Engineer: A phenylalanine on a target helix sits among several binder side chains. The target is MATH domain and coiled-coil domain-containing protein At2g42465-like from Camelina sativa, possibly just one domain, and the binder is an 88-residue minibinder.

Target: MFEIEGFEFLSTQAFPVSRLFMKHPDIAIDFKLNCKGLKTAYMNTIISLIKTLCRPPKSFSETELSSIDSDLRELTEACFKLDWLKTKLEEVSLLRKKEIADDLRVQKLEERVKSAQLTLSDIIVELETEKAKSAAAASKLLSFFRHYLMPKSSGV

Starting binder: MKKPTKKDKKLLKEVLKGEKGIIKAFVFILKENGLDDLAKEYENYKTLSEMFEAYKKTENKEDKEKVQELWLKLMDKMDELFEELLKQ

Folding the sequences together gives this model.
């Protein structure tokens, strides 16, 4: 167990807590509660939210983002200085919306490519069929000229 | 994934001893970066609470930024080494 700013932590929390207080030394300057259990619960919630917001943006549901926002509002009402974490939530939410929209656009284009490829395949088959018909007609006409119209003595 | 250096392993051993070991590892980092006056100040602290009070009271902007930068780098390095140890 160790203590920072009147908050008690497990030794296993030393790195995330040290990082938090070093980056945001005024995080709890206006926090007034003296109940050790409640203080620990609030700080553990903050540490948990920081870790949660490191997840990929698309991994969040709208319900999860709403729950995180509600937790941040409650922590701010408890007088923690968390504007930097609110900014992170906004960034994650915006990036999630963008990534989902980009994925949808790619999916629609892939469907259009697939449809166009099927159409192209059908046109290629039709073209090859008409070429075969044309070649057969030309071959038949040439064979007619060789058998019926060209003199045999020219034999070349 | 980078291989731990001999220095990294020595720092990790100190950090695992508790608060005093963490501060001692940080003092070594301060000295390595040419910050001998800051290192001399910080080596007197025995708890993280004492260290963070001193950090909060630091008014020299350059010193405050250097302490913050090097502390965060040490914490990031230790997290990386812990994650590597837990991969067994």
């Amino acid at each position: 167990m160790f203590e920072i700013e009147g908050f008690e932590f497990l030794s296993t929390q030393a790195f995330p807590v040290s990082r938090l207080f070093m980056k945001h030394p005024d995080i709890a300057i206006d926090f007034k509660l003296n109940c050790k259990g409640l203080k620990t619960a609030y700080m553990n919630t903050i540490i948990s939210l920081i870790k949660t917001l490191c997840r990929p943006p698309k991994s969040f549901s709208e319900t999860e983002l709403s729950s995180i926002d509600s937790d941040l509002r409650e922590l701010t009402e408890a007088c923690f200085k968390l504007d930097w974490l609110k900014t992170k939530l906004e960034e994650v939410s915006l990036l999630r919306k963008k990534e989902i929209a980009d994925d949808l656009r790619v999916q629609k284009l892939e469907e259009r490519v697939k449809s166009a490829q099927l159409t192209l395949s059908d046109i290629i088959v039709e073209l090859e069929t008409e070429k075969a018909k044309s070649a057969a007609a030309a071959s038949k006409l040439l064979s007619f000229f060789r058998h019926y119209l060209m003199p045999k003595s020219s034999g070349v | 994934m980078k291989k731990p250096t001999k220095k990294d392993k020595k720092l990790l051993k100190e950090v695992l001893k508790g608060e005093k070991g963490i501060i001692k590892a940080f003092v070594f980092i301060l000295k390595e970066n040419g910050l001998d006056d800051l290192a001399k100040e910080y080596e007197n602290y025995k708890t993280l609470s004492e260290m963070f009070e001193a950090y909060k009271k630091t008014e020299n902007k350059e010193d405050k930024e250097k302490v913050q930068e090097l502390w965060l780098k040490l914490m990031d390095k230790m997290d990386e080494l812990f994650e590597e140890l837990l991969k067994q």

Analyst: That is the target's Phe15, in a site spanning helix, strand and loop residues. Every structure and effect on binding here comes from prediction, with no laboratory measurement.

Engineer: The first mutant is E53D+L72F. The binder's Glu53 lies near the target's Glu5, and Leu72 rests against its Arg19 and Lys23. What happens?

Analyst: Computed binding goes down sharply, with no reliable placement. Aspartate keeps the like charge and phenylalanine may crowd the helix, but their effects are inseparable.

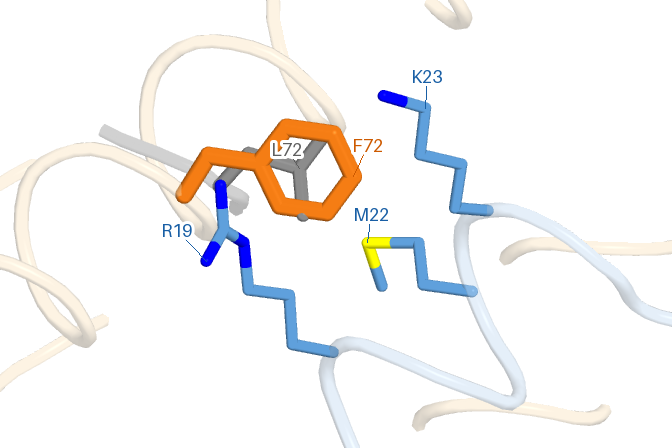
L72F beside target Arg19, Met22 and Lys23, with the old side chain gray, the new orange and target residues blue. Throughout, dashed lines are the polar contacts of just the one model drawn; the text counts only contacts that most of the models share.

Engineer: And L48E+Y55W+K56R? Leu48 touches the target's Phe2 and Ile4, Tyr55 its Met22, and Lys56 forms a salt bridge with its Glu5.

Analyst: This is far less likely to bind, by the model, and its position is uncertain. Burying glutamate against hydrophobic residues is a plausible cause.

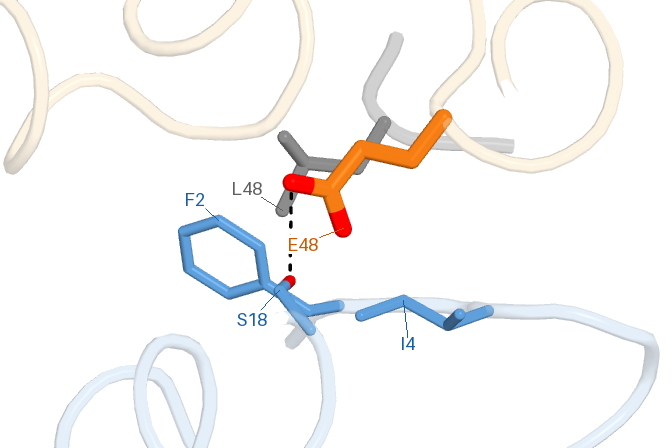
L48E with target Phe2, Ile4 and Ser18.

Engineer: In F52Y+Q68K, Phe52 contacts the target's Ile4, while Gln68 hydrogen-bonds to its Met22 backbone.

Analyst: The pair is predicted to destabilize the complex greatly, leaving no dependable arrangement. Lysine may be a poor substitute for the neutral amide.

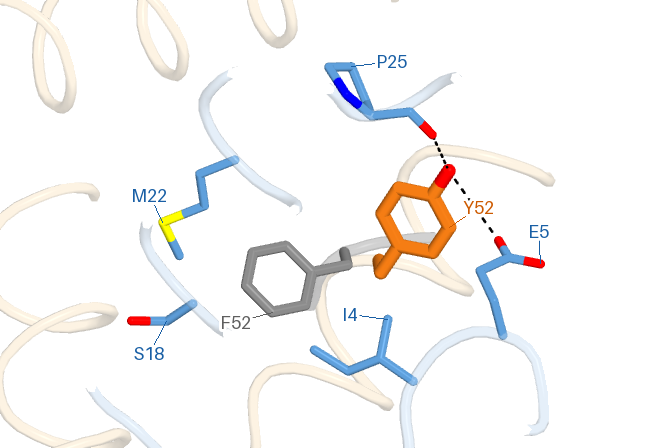
F52Y with target Ile4, Glu5, Ser18, Met22 and Pro25.

Engineer: What about L48M+F52N+E53K+F82Y? The first three positions face the target's Phe2, Ile4 and Glu5, and Phe82 meets its Phe15.

Analyst: The modelled interaction gets weaker, and the binder shifts. Met48 keeps the target's Ile4 and gains a backbone hydrogen bond to Glu5, but loses Phe2. Asn52 moves to Pro25, Lys53 has no steady partner, and Tyr82 stays on Phe15. Reduced hydrophobic cover of the strand may be responsible.

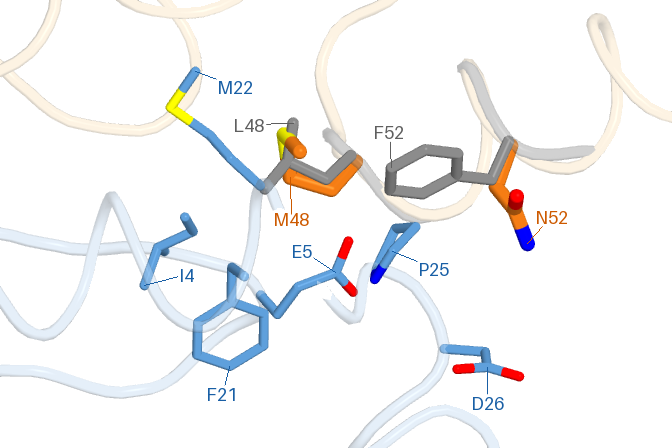
L48M+F52N near target Ile4, Glu5 and Pro25, with the old binder overlaid on the new pose.

Engineer: Next is K20E+E53K. Lys20 has no regular target contact, and Glu53 faces the target's Glu5.

Analyst: Computed binding goes up, making this the parent sequence. Glu20 stays clear, Lys53 grazes the target's Glu5, and Tyr55 gains a hydrogen bond to its Met22 backbone. Relieved repulsion is a reasonable guess, though neither mutation is isolated.

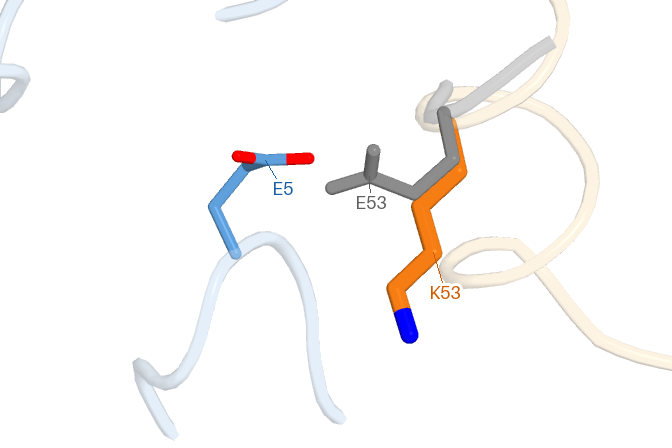
E53K with target Glu5.

Engineer: From there, V15T+E19Y+K56S? Val15 touches the target's Phe15, Glu19 its Phe2, and Lys56 its Glu5 and Pro25.

Analyst: That is expected to reduce affinity greatly, and no convincing complex emerges. Serine cannot form the salt bridge, and threonine puts polarity beside a ring; either could contribute.

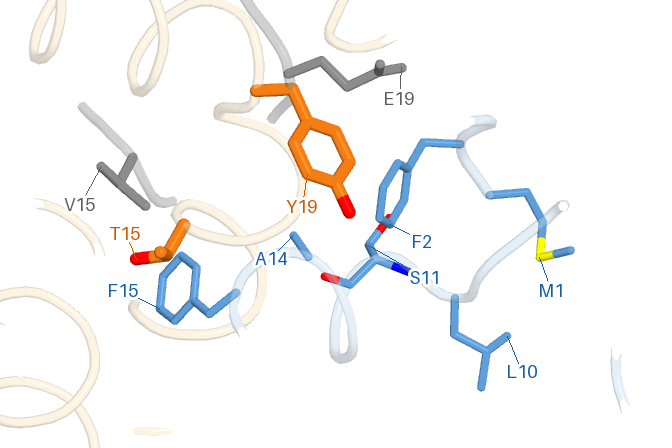
E19Y+V15T overlaid on the parent's pose, near target Phe2, Ala14 and Phe15.

Engineer: Consider E41K+W71Y. Glu41 is off the interface. Trp71 lies against the target's Ser18 and Met22, hydrogen-bonding to the serine.

Analyst: The mutant is less likely to bind, by the model. Tyr71 keeps those contacts and Lys41 adds none, but hydrogen bonds vanish between Tyr55 and the target's Met22, and between Met75 and its Arg19. Which mutation is responsible is unclear.

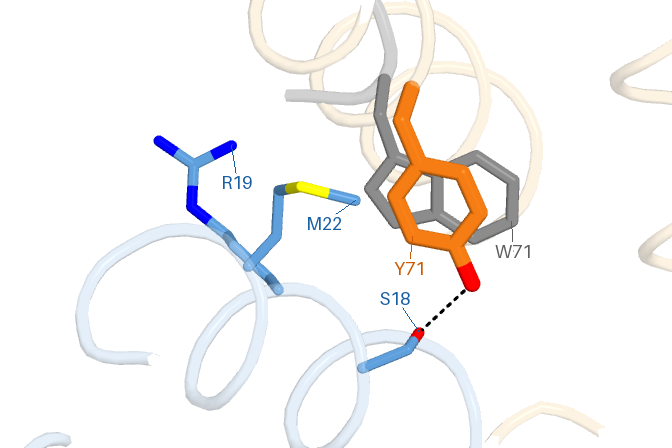
W71Y with target Ser18, Arg19 and Met22.

Engineer: How does D79N+F82L fare? Asp79 pairs with the target's Arg19, and Phe82 leans on its Phe15.

Analyst: Computed binding goes down. Leu82 still reaches the target's Phe15, while Asn79 only brushes it. The salt bridge disappears, as do hydrogen bonds from Trp71 and Met75. The lost charge may matter.

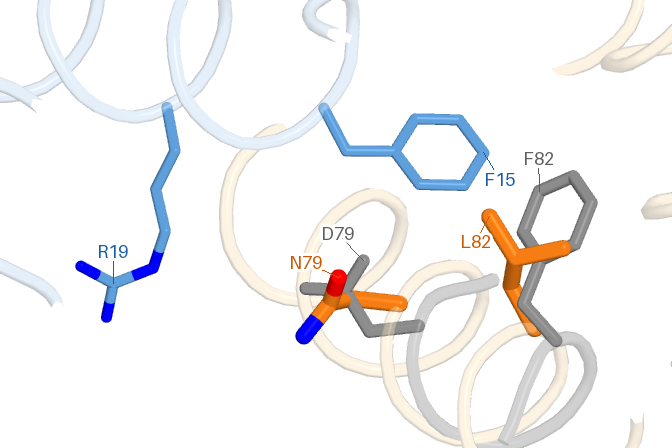
D79N+F82L with target Phe15 and Arg19.

Engineer: Take V15Y+M75E+D76Y+D79N. Val15 and Met75 touch the target's Phe15. Met75 also has a backbone hydrogen bond with its Arg19, which both aspartates pair with.

Analyst: These are predicted to destabilize the complex. Tyr15 and Glu75 contact the target's Phe15, and Glu75 pairs with Arg19, but Tyr76 and Asn79 disengage. Packing rearranges and Gln68 loses its hydrogen bond. The relocated acid apparently cannot compensate.

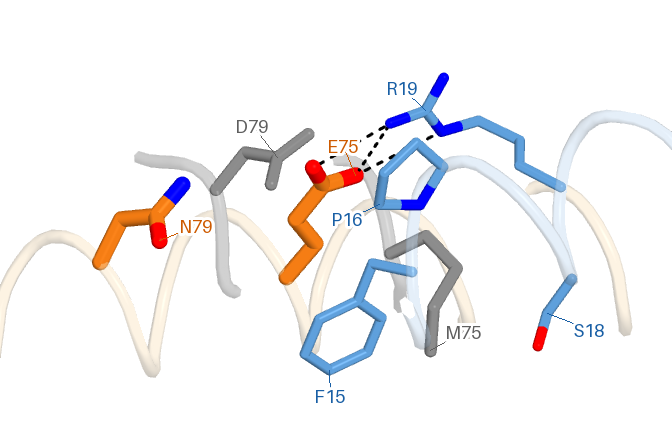
M75E+D79N with target Phe15, Pro16, Ser18 and Arg19.

Engineer: Then F52W+K56Y+W71I+M75D? Phe52 and Trp71 share the target's Ser18 and Met22, Lys56 pairs with its Glu5, and Met75 meets its Phe15 and Arg19.

Analyst: The modelled interaction gets much weaker, without a trustworthy binding mode. Isoleucine cannot make the side-chain hydrogen bond, and aspartate brings charge to a hydrophobic contact, but no single cause stands out.

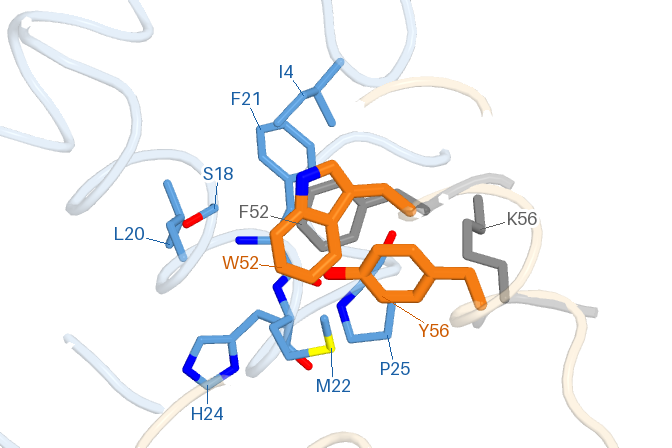
F52W+K56Y overlaid on the parent's pose, near target Ile4, Met22 and Pro25.

Engineer: Now I29F+K46E+W71Y. Ile29 and Lys46 have no lasting target contacts, while Trp71 engages the target's Ser18 and Met22.

Analyst: This is expected to enhance affinity and becomes the parent sequence. Tyr71 preserves those contacts, and Phe29 and Glu46 make none. Ile22 and Leu48 gain the target's Ala14, and Leu48 its Ser18, although the Tyr55 and Met75 hydrogen bonds go and Leu72 leaves Arg19. W71Y also appeared in a losing mutant, so its companions may matter, perhaps by adjusting helix packing.

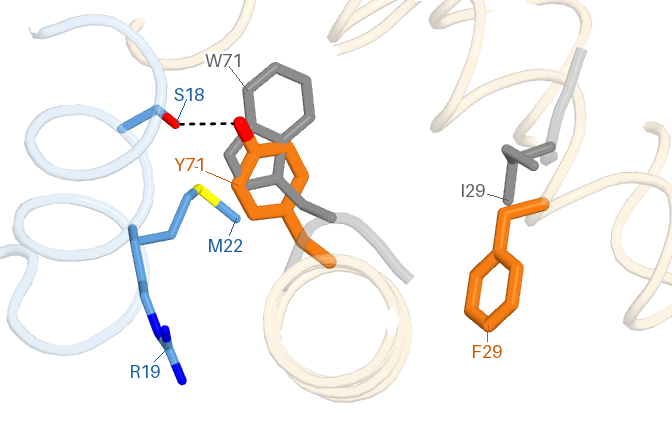
W71Y+I29F with target Ser18, Arg19 and Met22.

Engineer: What of E19K+Y55W+L72F+D79E? The old residues touch, respectively, the target's Phe2, Met22 and Pro25, Lys23, and Phe15 and Arg19.

Analyst: Computed binding goes down steeply, and the placement is unreliable. Both mutants containing L72F do this, hinting at limited room, though neither isolates it.

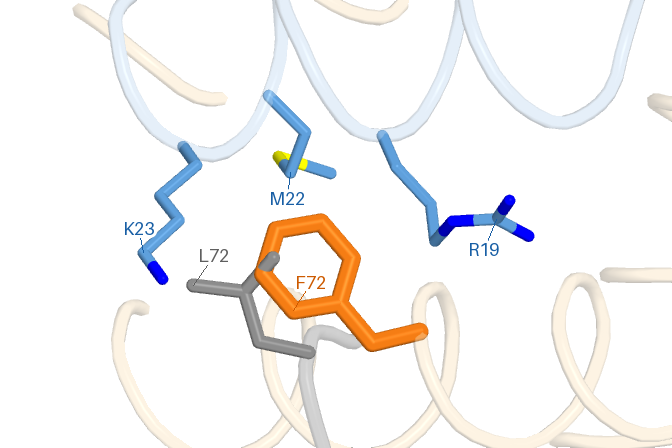
L72F with target Arg19, Met22 and Lys23.

Engineer: And K56N+D79N? Lys56 pairs with the target's Glu5, and Asp79 with its Arg19 while touching Phe15.

Analyst: By the model, it is much less likely to bind. Asn56 touches the target's Pro25 and Asn79 its Phe15, but both salt bridges go, along with contacts to Ala14 and that of Glu19 with Phe2. Neutral amides probably cannot replace the charges together.

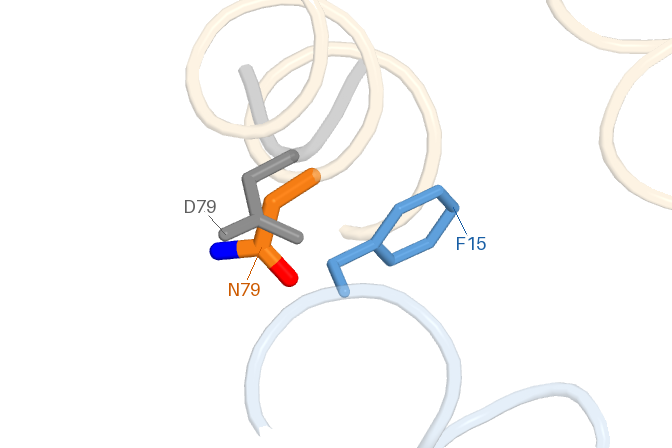
D79N beside target Phe15, with the old binder overlaid on the new pose.

Engineer: Next, E19R+Y55F+V67Y+Q68K. Glu19 contacts the target's Phe2, and the others surround its Met22, Val67 only lightly and Gln68 through a hydrogen bond.

Analyst: The set is predicted to destabilize the complex severely, with no settled orientation. Q68K recurs in a large loss, which suggests, without proving, that glutamine suits that backbone contact.

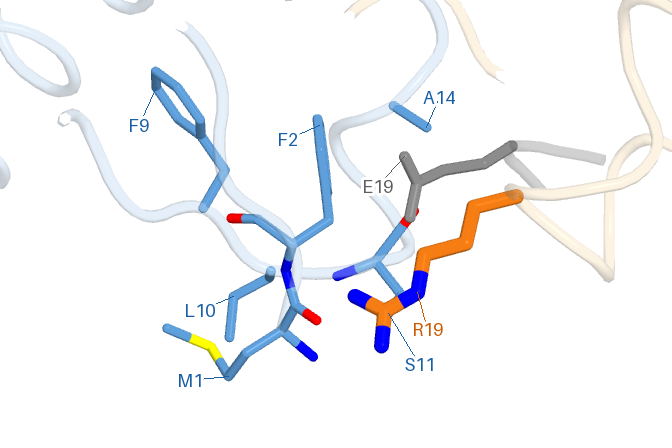
E19R overlaid on the parent's pose, near target Phe2, Ser11 and Ala14.

Engineer: How about E19R+F52S+V67L+M78L? Glu19 meets the target's Phe2, Val67 skims its Met22, and Met78 touches its Phe15. Phe52 spans its Ile4, Glu5, Phe21, Met22 and Pro25.

Analyst: A large reduction in affinity is expected, and the model cannot place the binder with confidence. Serine would probably leave a cavity where the ring sat, though E19R is also suspect.

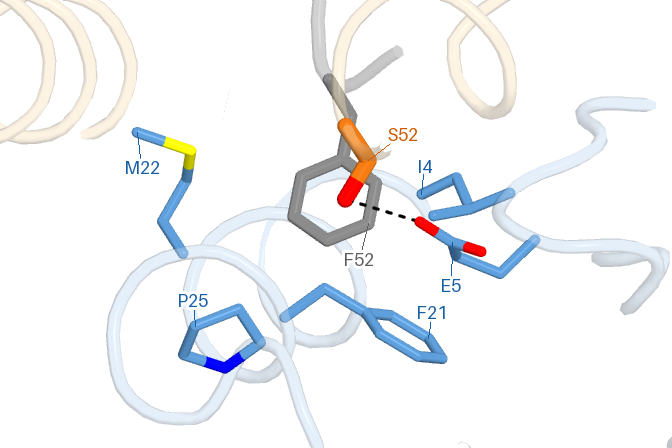
F52S with target Ile4, Glu5, Phe21, Met22 and Pro25.

Engineer: Consider L16K+L48F+Y55W+L81I. Leu16 and Leu81 lack steady target partners. Leu48 touches the target's Phe2, Ala14 and Ser18, and Tyr55 its Met22 and Pro25.

Analyst: The modelled interaction gets stronger, so this becomes the parent sequence. Phe48 trades the target's Ala14 for Ile4 and Met22, and Trp55 keeps the tyrosine's partners. Lys16 and Ile81 stay away. The larger ring at 48 plausibly fills the space between strand and helix, though credit is shared. Y55W is evidently tolerated here despite its earlier showings.

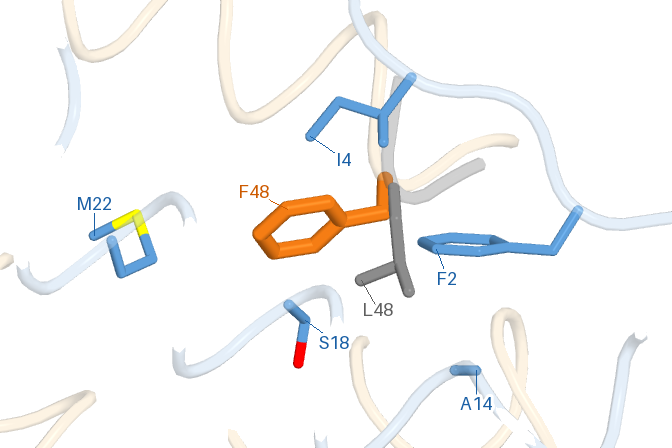
L48F with target Phe2, Ile4, Ala14, Ser18 and Met22.

Engineer: And F52Y+M75Y? Phe52 occupies the patch from the target's Ile4 to Pro25, and Met75 touches its Phe15 and Arg19.

Analyst: Computed binding stays about level, and the parent sequence remains. Tyr52 hydrogen-bonds to the target's Phe21 backbone but leaves Pro25, and Tyr75 adds Pro16. Meanwhile Asp79 loses Phe15 and its salt bridge, and Leu72 loses Met22. Gains and losses may cancel.

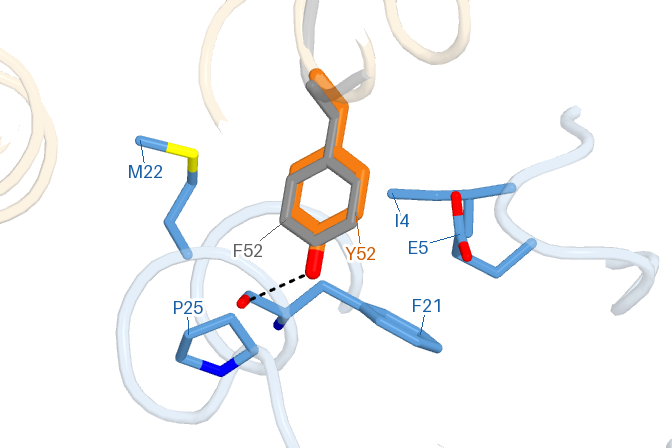
F52Y with target Ile4, Glu5, Phe21, Met22 and Pro25.

Engineer: Which design is best overall?

Analyst: The one carrying L16K+K20E+I29F+K46E+L48F+E53K+Y55W+W71Y+L81I. It is far more likely to bind than the start, by the model, with a confidently predicted interface.

Final binder: MKKPTKKDKKLLKEVKKGEEGIIKAFVFFLKENGLDDLAKEYENYETFSEMFKAWKKTENKEDKEKVQELYLKLMDKMDEIFEELLKQ

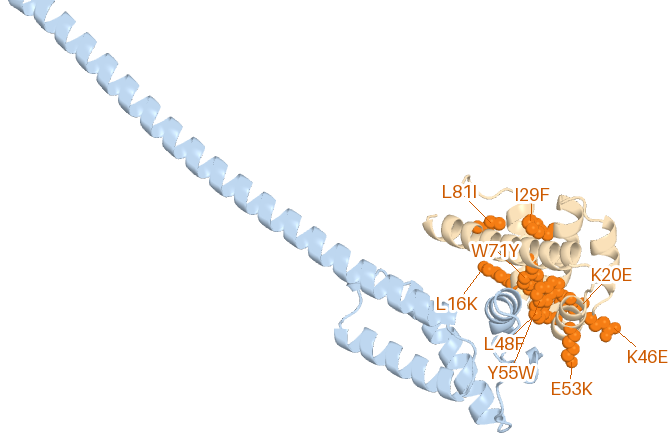
The final complex, with the target pale blue, the binder pale orange and side chains differing from the start as orange spheres.

Engineer: So what does this target want?

Analyst: The predictions favor aromatic residues at binder positions 48, 52 and 55, covering the target's Phe2, Ile4, Met22 and Pro25. The binder's Val15, Ile22, Met75 and Met78 give the target's Phe15 hydrophobic surroundings. An aromatic hydrogen-bond donor at 71 suits the target's Ser18, Gln68 its Met22 backbone, and Asp76 and Asp79 its Arg19.

They also favor keeping the binder's Glu19, Leu72 and Lys56, although the lysine's salt bridge is absent from the final interface. They lean against an acid at 53 near the target's Glu5, charge at 48, small polar residues at 52, lysine at 68 and neutralizing Asp79. Since mutations always come in groups, each preference is an inference.